Engineer: The target is a DUF3006 domain-containing protein from Gammaproteobacteria.

Target sequence: MKFDMSIDDNYASFIDKESGEAVFVESFDNVDFEVRIGTVTDSQEAGIIRAKTSDELNTKLEEVFRKFKGK

Starting nanobody, with each chain numbered sequentially: QVQLVESGGGLVQAGGSLRLSCAASGSIAGAKLLGWYRQAPGKQRELVAVIFGNGKILYADSVEGRSTISSDNAKNTVYLQLSSLKPEDTAVYYCNAVLRSRSSGRRFAHYWGQGTQVTVSS

Analyst: Every structure and binding effect here is computed rather than measured.

Engineer: Quick sanity check on R106K with H110I: gain, loss, or wash?

Analyst: A large predicted loss. In the binder's CDR3, His110 hydrogen-bonds to target Tyr11 and rests against Phe24, while the binder's Arg106 only grazes the surface. Isoleucine cannot make that bond, which may matter, but the variant has no reliable pose to inspect.

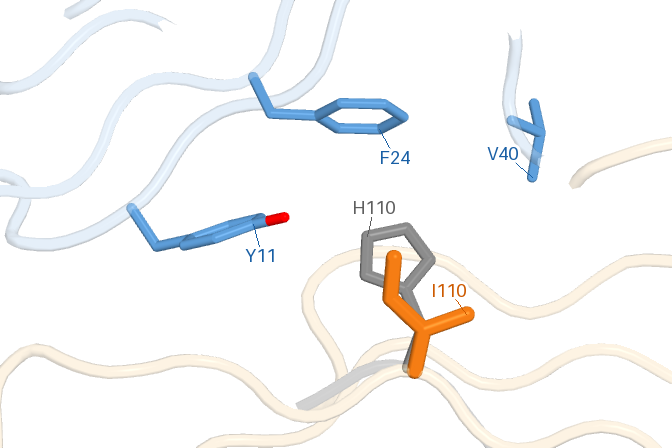
H110I overlaid on the earlier pose, with the old side chain gray, the new one orange, and target Tyr11, Phe24 and Val40 blue. In every panel, a dashed line is a polar contact in that particular model; a bond that most other predictions lack is treated as absent in the text.

Engineer: Is the A29S, F52Y, G53S variant going to bind worse?

Analyst: Yes, predicted worse. Of these positions, only CDR2's Phe52 has a steady partner, target Ile15. Each edit adds a hydroxyl, but with the new placement uncertain, the cause is unclear.

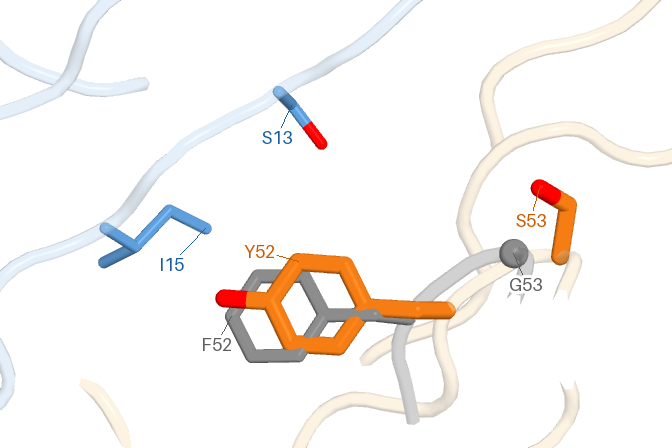
F52Y and G53S near target Ser13 and Ile15.

Engineer: Would L58E with R107M lose grip?

Analyst: Yes, its modelled grip loosens. CDR2's Leu58 lies against target Lys17, and glutamate gives up that contact despite its complementary charge. In CDR3, Met107 keeps arginine's packing and backbone bond. Elsewhere, binder Lys56 loses its salt bridge to target Asp4, and binder Phe108 its backbone bond to target Glu26.

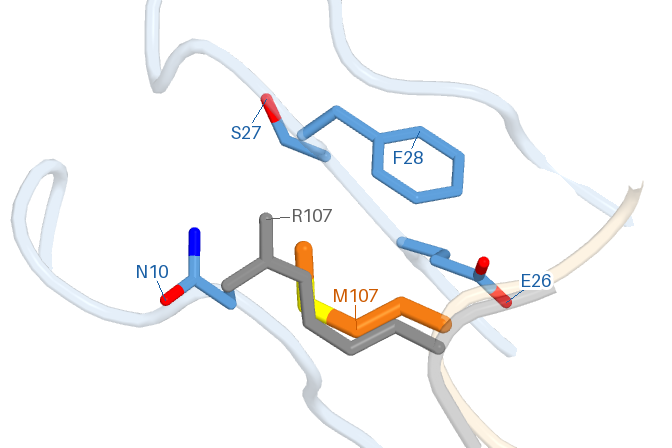
R107M beside target Asn10, Glu26 and Phe28.

Engineer: Is N54H with R107K likely to strengthen binding?

Analyst: No, it is predicted to weaken it greatly. CDR2's Asn54 has no steady contact, while Arg107 sits against target Asn10 and Phe28. Lysine preserves the charge, yet this pair yields no dependable pose.

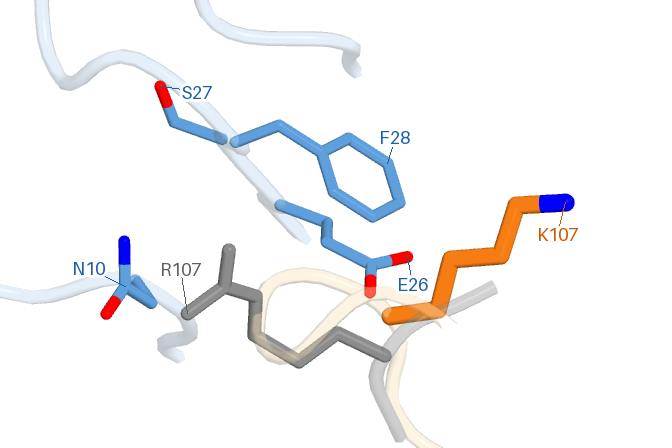
R107K overlaid on the earlier pose, near target Asn10, Glu26 and Phe28.

Engineer: L58P, R107G and F108I: gain, loss, or wash?

Analyst: A heavy computed loss, with no settled pose. All three replace contacting residues, including Phe108 against target Tyr11. Proline and glycine could also disturb the backbone, which bonds to target Glu26 at binder positions 107 and 108.

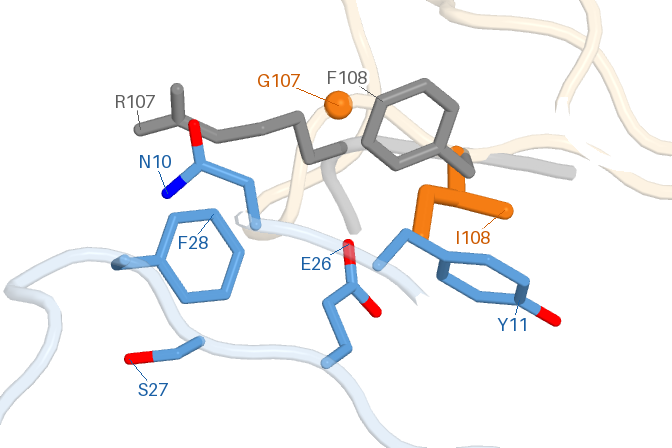
F108I and R107G overlaid on the earlier pose, near target Tyr11, Glu26 and Phe28.

Engineer: Will A29S, F52W and Y59T make it bind worse?

Analyst: No, predicted better, and this becomes the working design. Trp52 keeps the contact with target Ile15 and adds hydrogen bonding to Ser13, backbone included. Its ring NH, which phenylalanine lacks, plausibly explains the gain, though the edit is not isolated. On the binder, Ser29 has no steady partner, Thr59 remains marginal, and the Lys56 salt bridge and His110 hydrogen bond disappear.

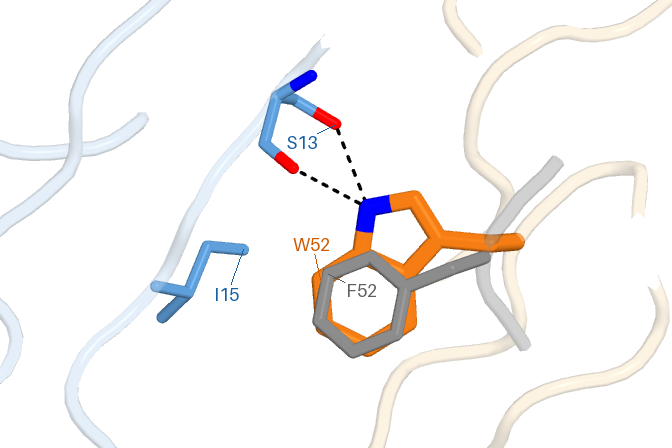
F52W beside target Ser13 and Ile15.

Engineer: Would L33Y, N96M and R107I loosen its grip?

Analyst: Yes, sharply in the prediction. CDR1's Leu33 skims target Ser13 and Ile15, and CDR3's Asn96 skims target Val40. Larger residues might crowd those spots, and Arg107's packing may suffer too, but no trustworthy pose shows it.

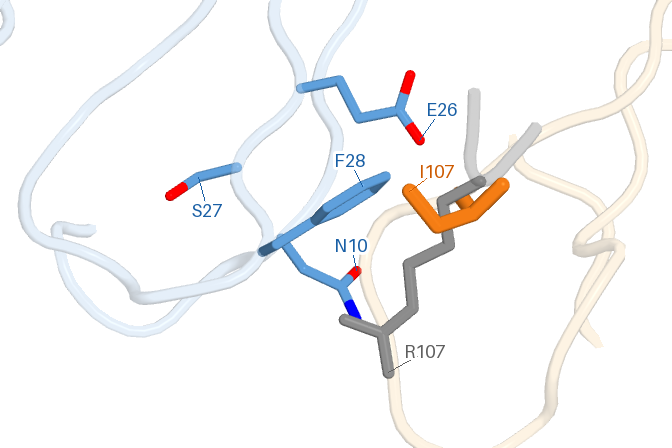
R107I overlaid on the earlier pose, near target Asn10, Glu26 and Phe28.

Engineer: Is R106K with F108L likely to strengthen binding?

Analyst: No, much weaker binding is expected. Lysine keeps the positive charge that Arg106 holds near target Arg36, while leucine removes a ring lying against target Asn10, Tyr11 and Glu26. The new pose is too uncertain to separate their effects.

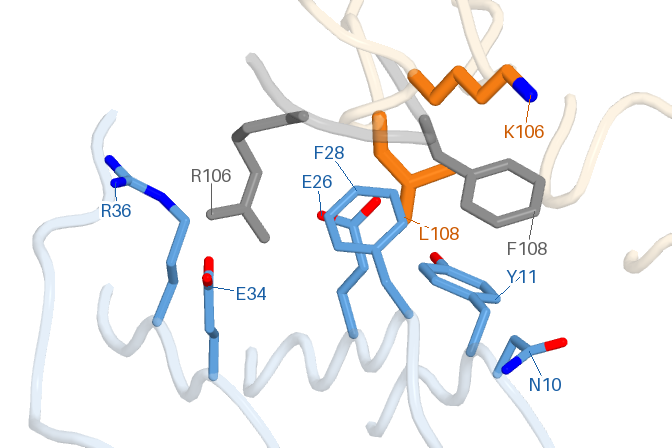
F108L and R106K near target Tyr11, Glu26 and Arg36.

Engineer: Quick check on L33E, R102P and G105I: gain, loss, or wash?

Analyst: A large predicted gain, so all three join the working design. Where leucine hardly engaged, Glu33 hydrogen-bonds to target Tyr11 and Ser13. A carboxylate suits those two hydroxyls, making it the likeliest contributor, since CDR3's Pro102 and Ile105 have no steady contacts. The gain comes despite binder Leu47 leaving target Ile15, binder Glu64 losing its salt bridge to target Lys17, and Trp52 losing its bond to the target backbone.

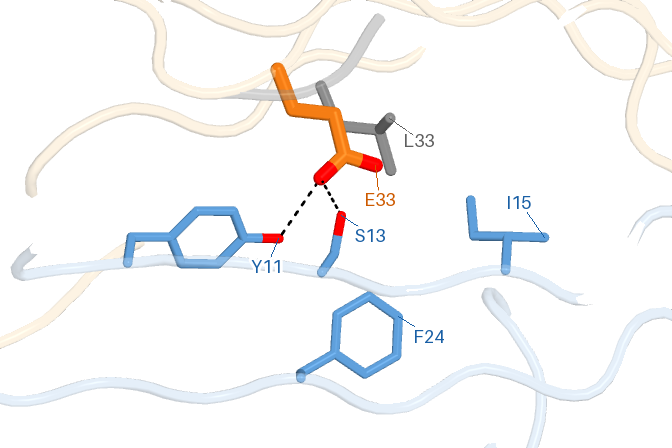
L33E beside target Tyr11 and Ser13.

Engineer: Is the E33D, L58H variant going to bind worse?

Analyst: Yes, far worse as modelled, and in a different pose. Asp33 now pairs with target Arg36, close to the like-charged Glu26. Binder position 58 moves from target Ile15 and Lys17 to Asn10 and Tyr11. Aspartate may be too short to bridge the hydroxyls, though histidine could also drive the move.

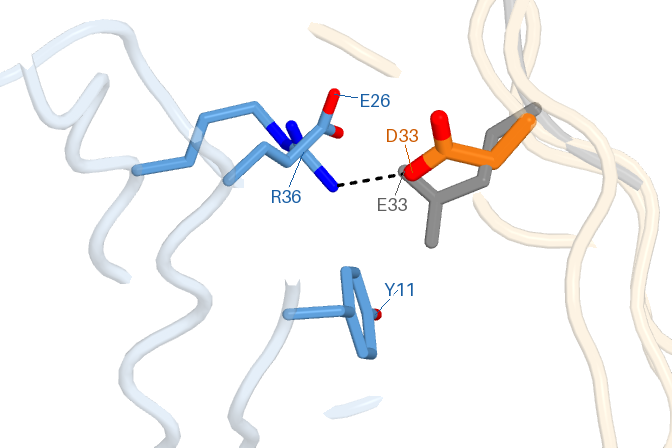
E33D near target Tyr11, Glu26 and Arg36, with the old binder overlaid on the new pose.

Engineer: Would R100E with R106K lose grip?

Analyst: Yes, its predicted grip loosens greatly, and the pose shifts. CDR3 position 100 loses its faint touch on target Asn10. Position 106 trades packing against target Phe28 for a backbone bond with Glu45. Arginine's flat end may suit that ring better than lysine does.

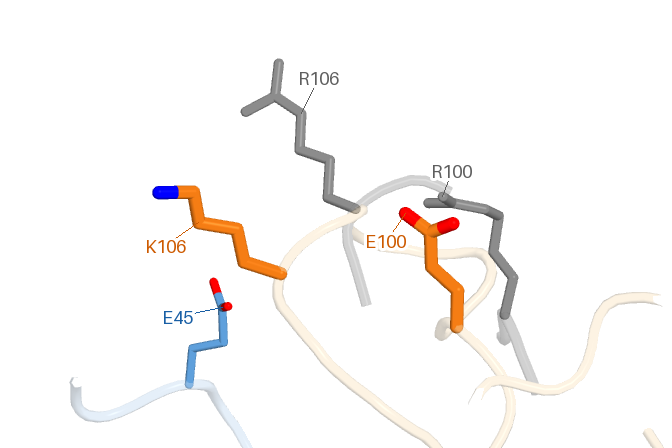
R106K and R100E with target Glu45, the old binder overlaid on the new pose.

Engineer: Are E33L, G53S and I105G likely to strengthen binding?

Analyst: No, this round is predicted to weaken it greatly. Leu33 cannot hydrogen-bond to target Tyr11 and Ser13, and the other two positions hardly engage. New salt bridges from binder Arg106 to target Glu26 and Glu34 do not compensate, which supports Glu33's importance.

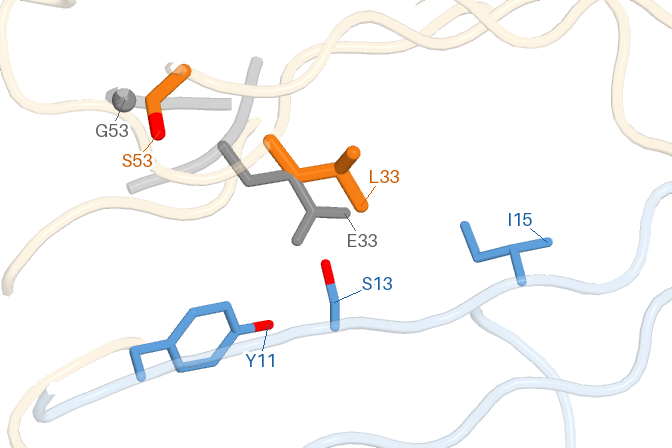
E33L and G53S near target Tyr11, Ser13 and Ile15.

Engineer: E33L, W52F and T59Y: gain, loss, or wash?

Analyst: A large computed loss, with no convincing pose. These reversions remove both side chains that hydrogen-bond to target Ser13. That is probably only part of the explanation, since the starting design finds a pose with the same three residues.

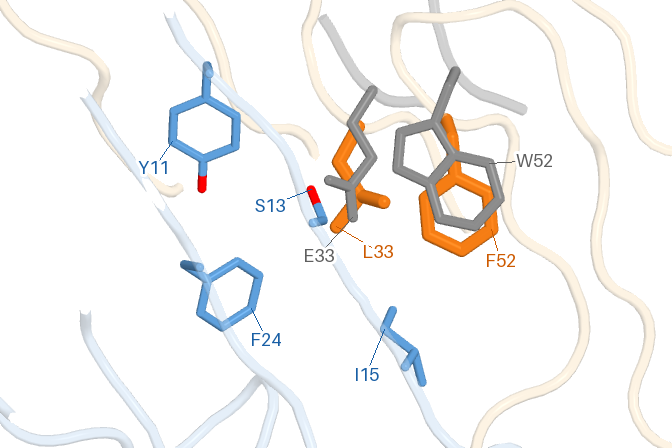
E33L and W52F near target Tyr11, Ser13 and Ile15.

Engineer: Will W52T with T59W bind worse?

Analyst: Yes, predicted far worse. Thr52 seems too short to reach target Ser13, and binder Glu33 loses its hydrogen bond to target Tyr11. New contacts, including a backbone bond from CDR2's Trp59 to target Lys17, fail to offset this.

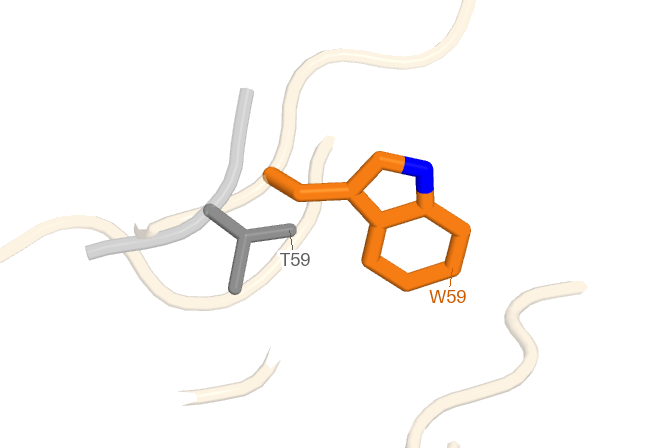
T59W, with no target residue near enough to draw.

Engineer: Would V98I, R106I and F108R loosen its grip?

Analyst: Yes, severely in the prediction. In CDR3, Val98 and Phe108 lean on target Tyr11, and Arg106 on target Phe28. Extra bulk and charge around that tyrosine may fit poorly, but there is no firm pose to confirm it.

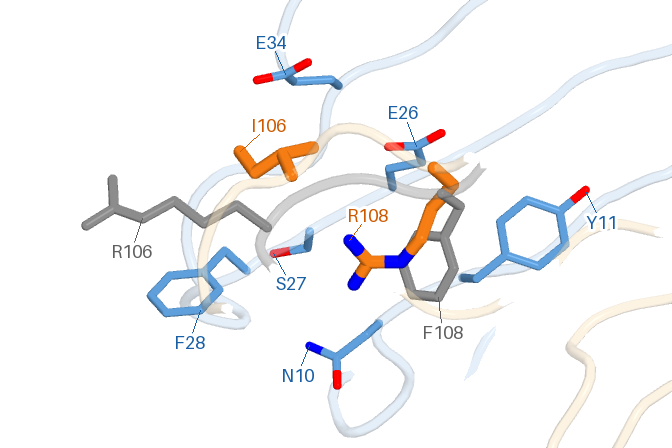
F108R and R106I overlaid on the earlier pose, near target Tyr11, Glu26 and Phe28.

Engineer: Are K32R, K56R and F108P likely to strengthen binding?

Analyst: No, far weaker binding is expected. CDR1's Arg32 still meets target Tyr11, and position 56 loses only a glancing contact with target Asp4. Pro108 keeps target Tyr11 and Glu26 but drops Asn10. These small changes hardly explain the result, though proline may strain the loop.

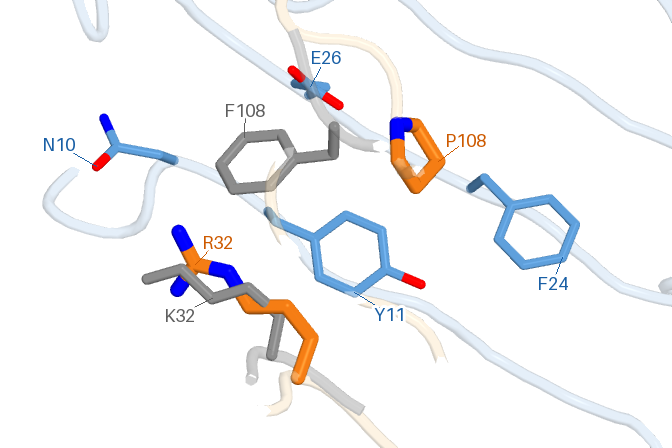
F108P and K32R near target Asn10, Tyr11 and Glu26.

Engineer: G53S with F108V: gain, loss, or wash?

Analyst: A predicted gain, and both are kept. Val108 lets go of target Asn10, stays against Tyr11 and Glu26, and restores the backbone bond to Glu26. Binder Arg106 gains a hydrogen bond to target Asn30, and binder Arg107 settles against target Phe28. The smaller side chain may seat CDR3 better, although Ser53, still without steady contact, could contribute indirectly.

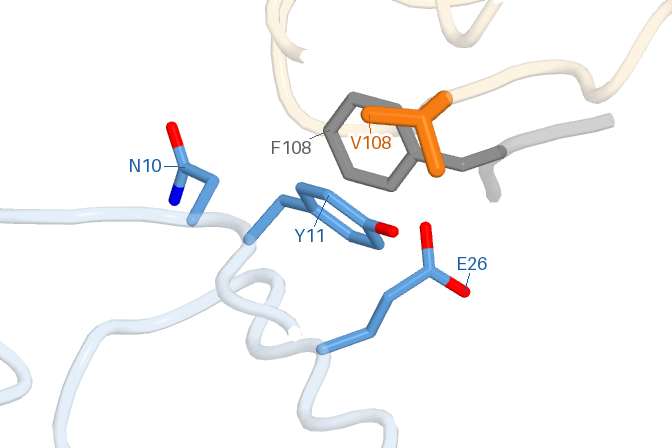
F108V beside target Asn10, Tyr11 and Glu26.

Engineer: Which design comes out best overall?

Analyst: That one, carrying A29S, L33E, F52W, G53S, Y59T, R102P, G105I and F108V. It is predicted to bind far better than the start, with a confidently modelled interface.

Final sequence: QVQLVESGGGLVQAGGSLRLSCAASGSISGAKELGWYRQAPGKQRELVAVIWSNGKILTADSVEGRSTISSDNAKNTVYLQLSSLKPEDTAVYYCNAVLRSPSSIRRVAHYWGQGTQVTVSS

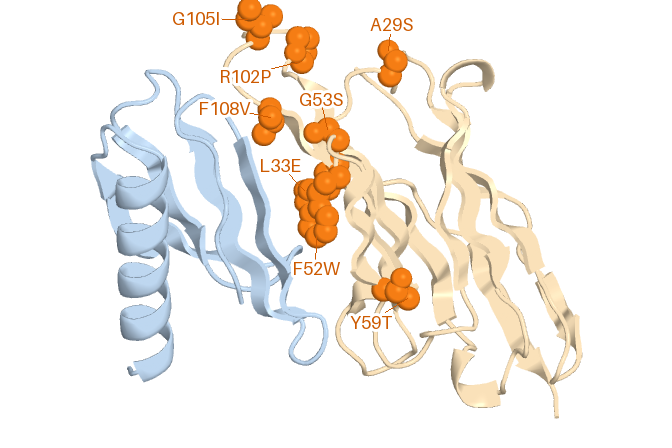
The final complex, with the target pale blue, the binder pale orange, and side chains that differ from the start as orange spheres.

Engineer: What does this target want from a binder?

Analyst: The predictions favor hydrogen-bond partners for target Tyr11 and Ser13, surrounded by packing. On the binder, that means glutamate at 33 to reach both hydroxyls, and tryptophan at 52 to bond with Ser13 while covering target Ile15. Binder Lys32, Val98, Val108 and His110 surround Tyr11, with valine at 108 allowing a backbone bond to target Glu26.

They also favor arginines at 106 and 107 against target Phe28, reaching Asn30 and Glu34 respectively. Binder Leu58 and Asp61 give target Lys17 packing and an opposite charge, while framework Tyr37 and Trp112 cover target Val40.

They disfavor a shorter or nonpolar residue at 33, smaller residues at 52, and replacing Leu58 or either arginine. Isoleucine, leucine, arginine and proline at 108 appear only in losing variants. Every round combines edits, so these preferences for single positions remain inferences.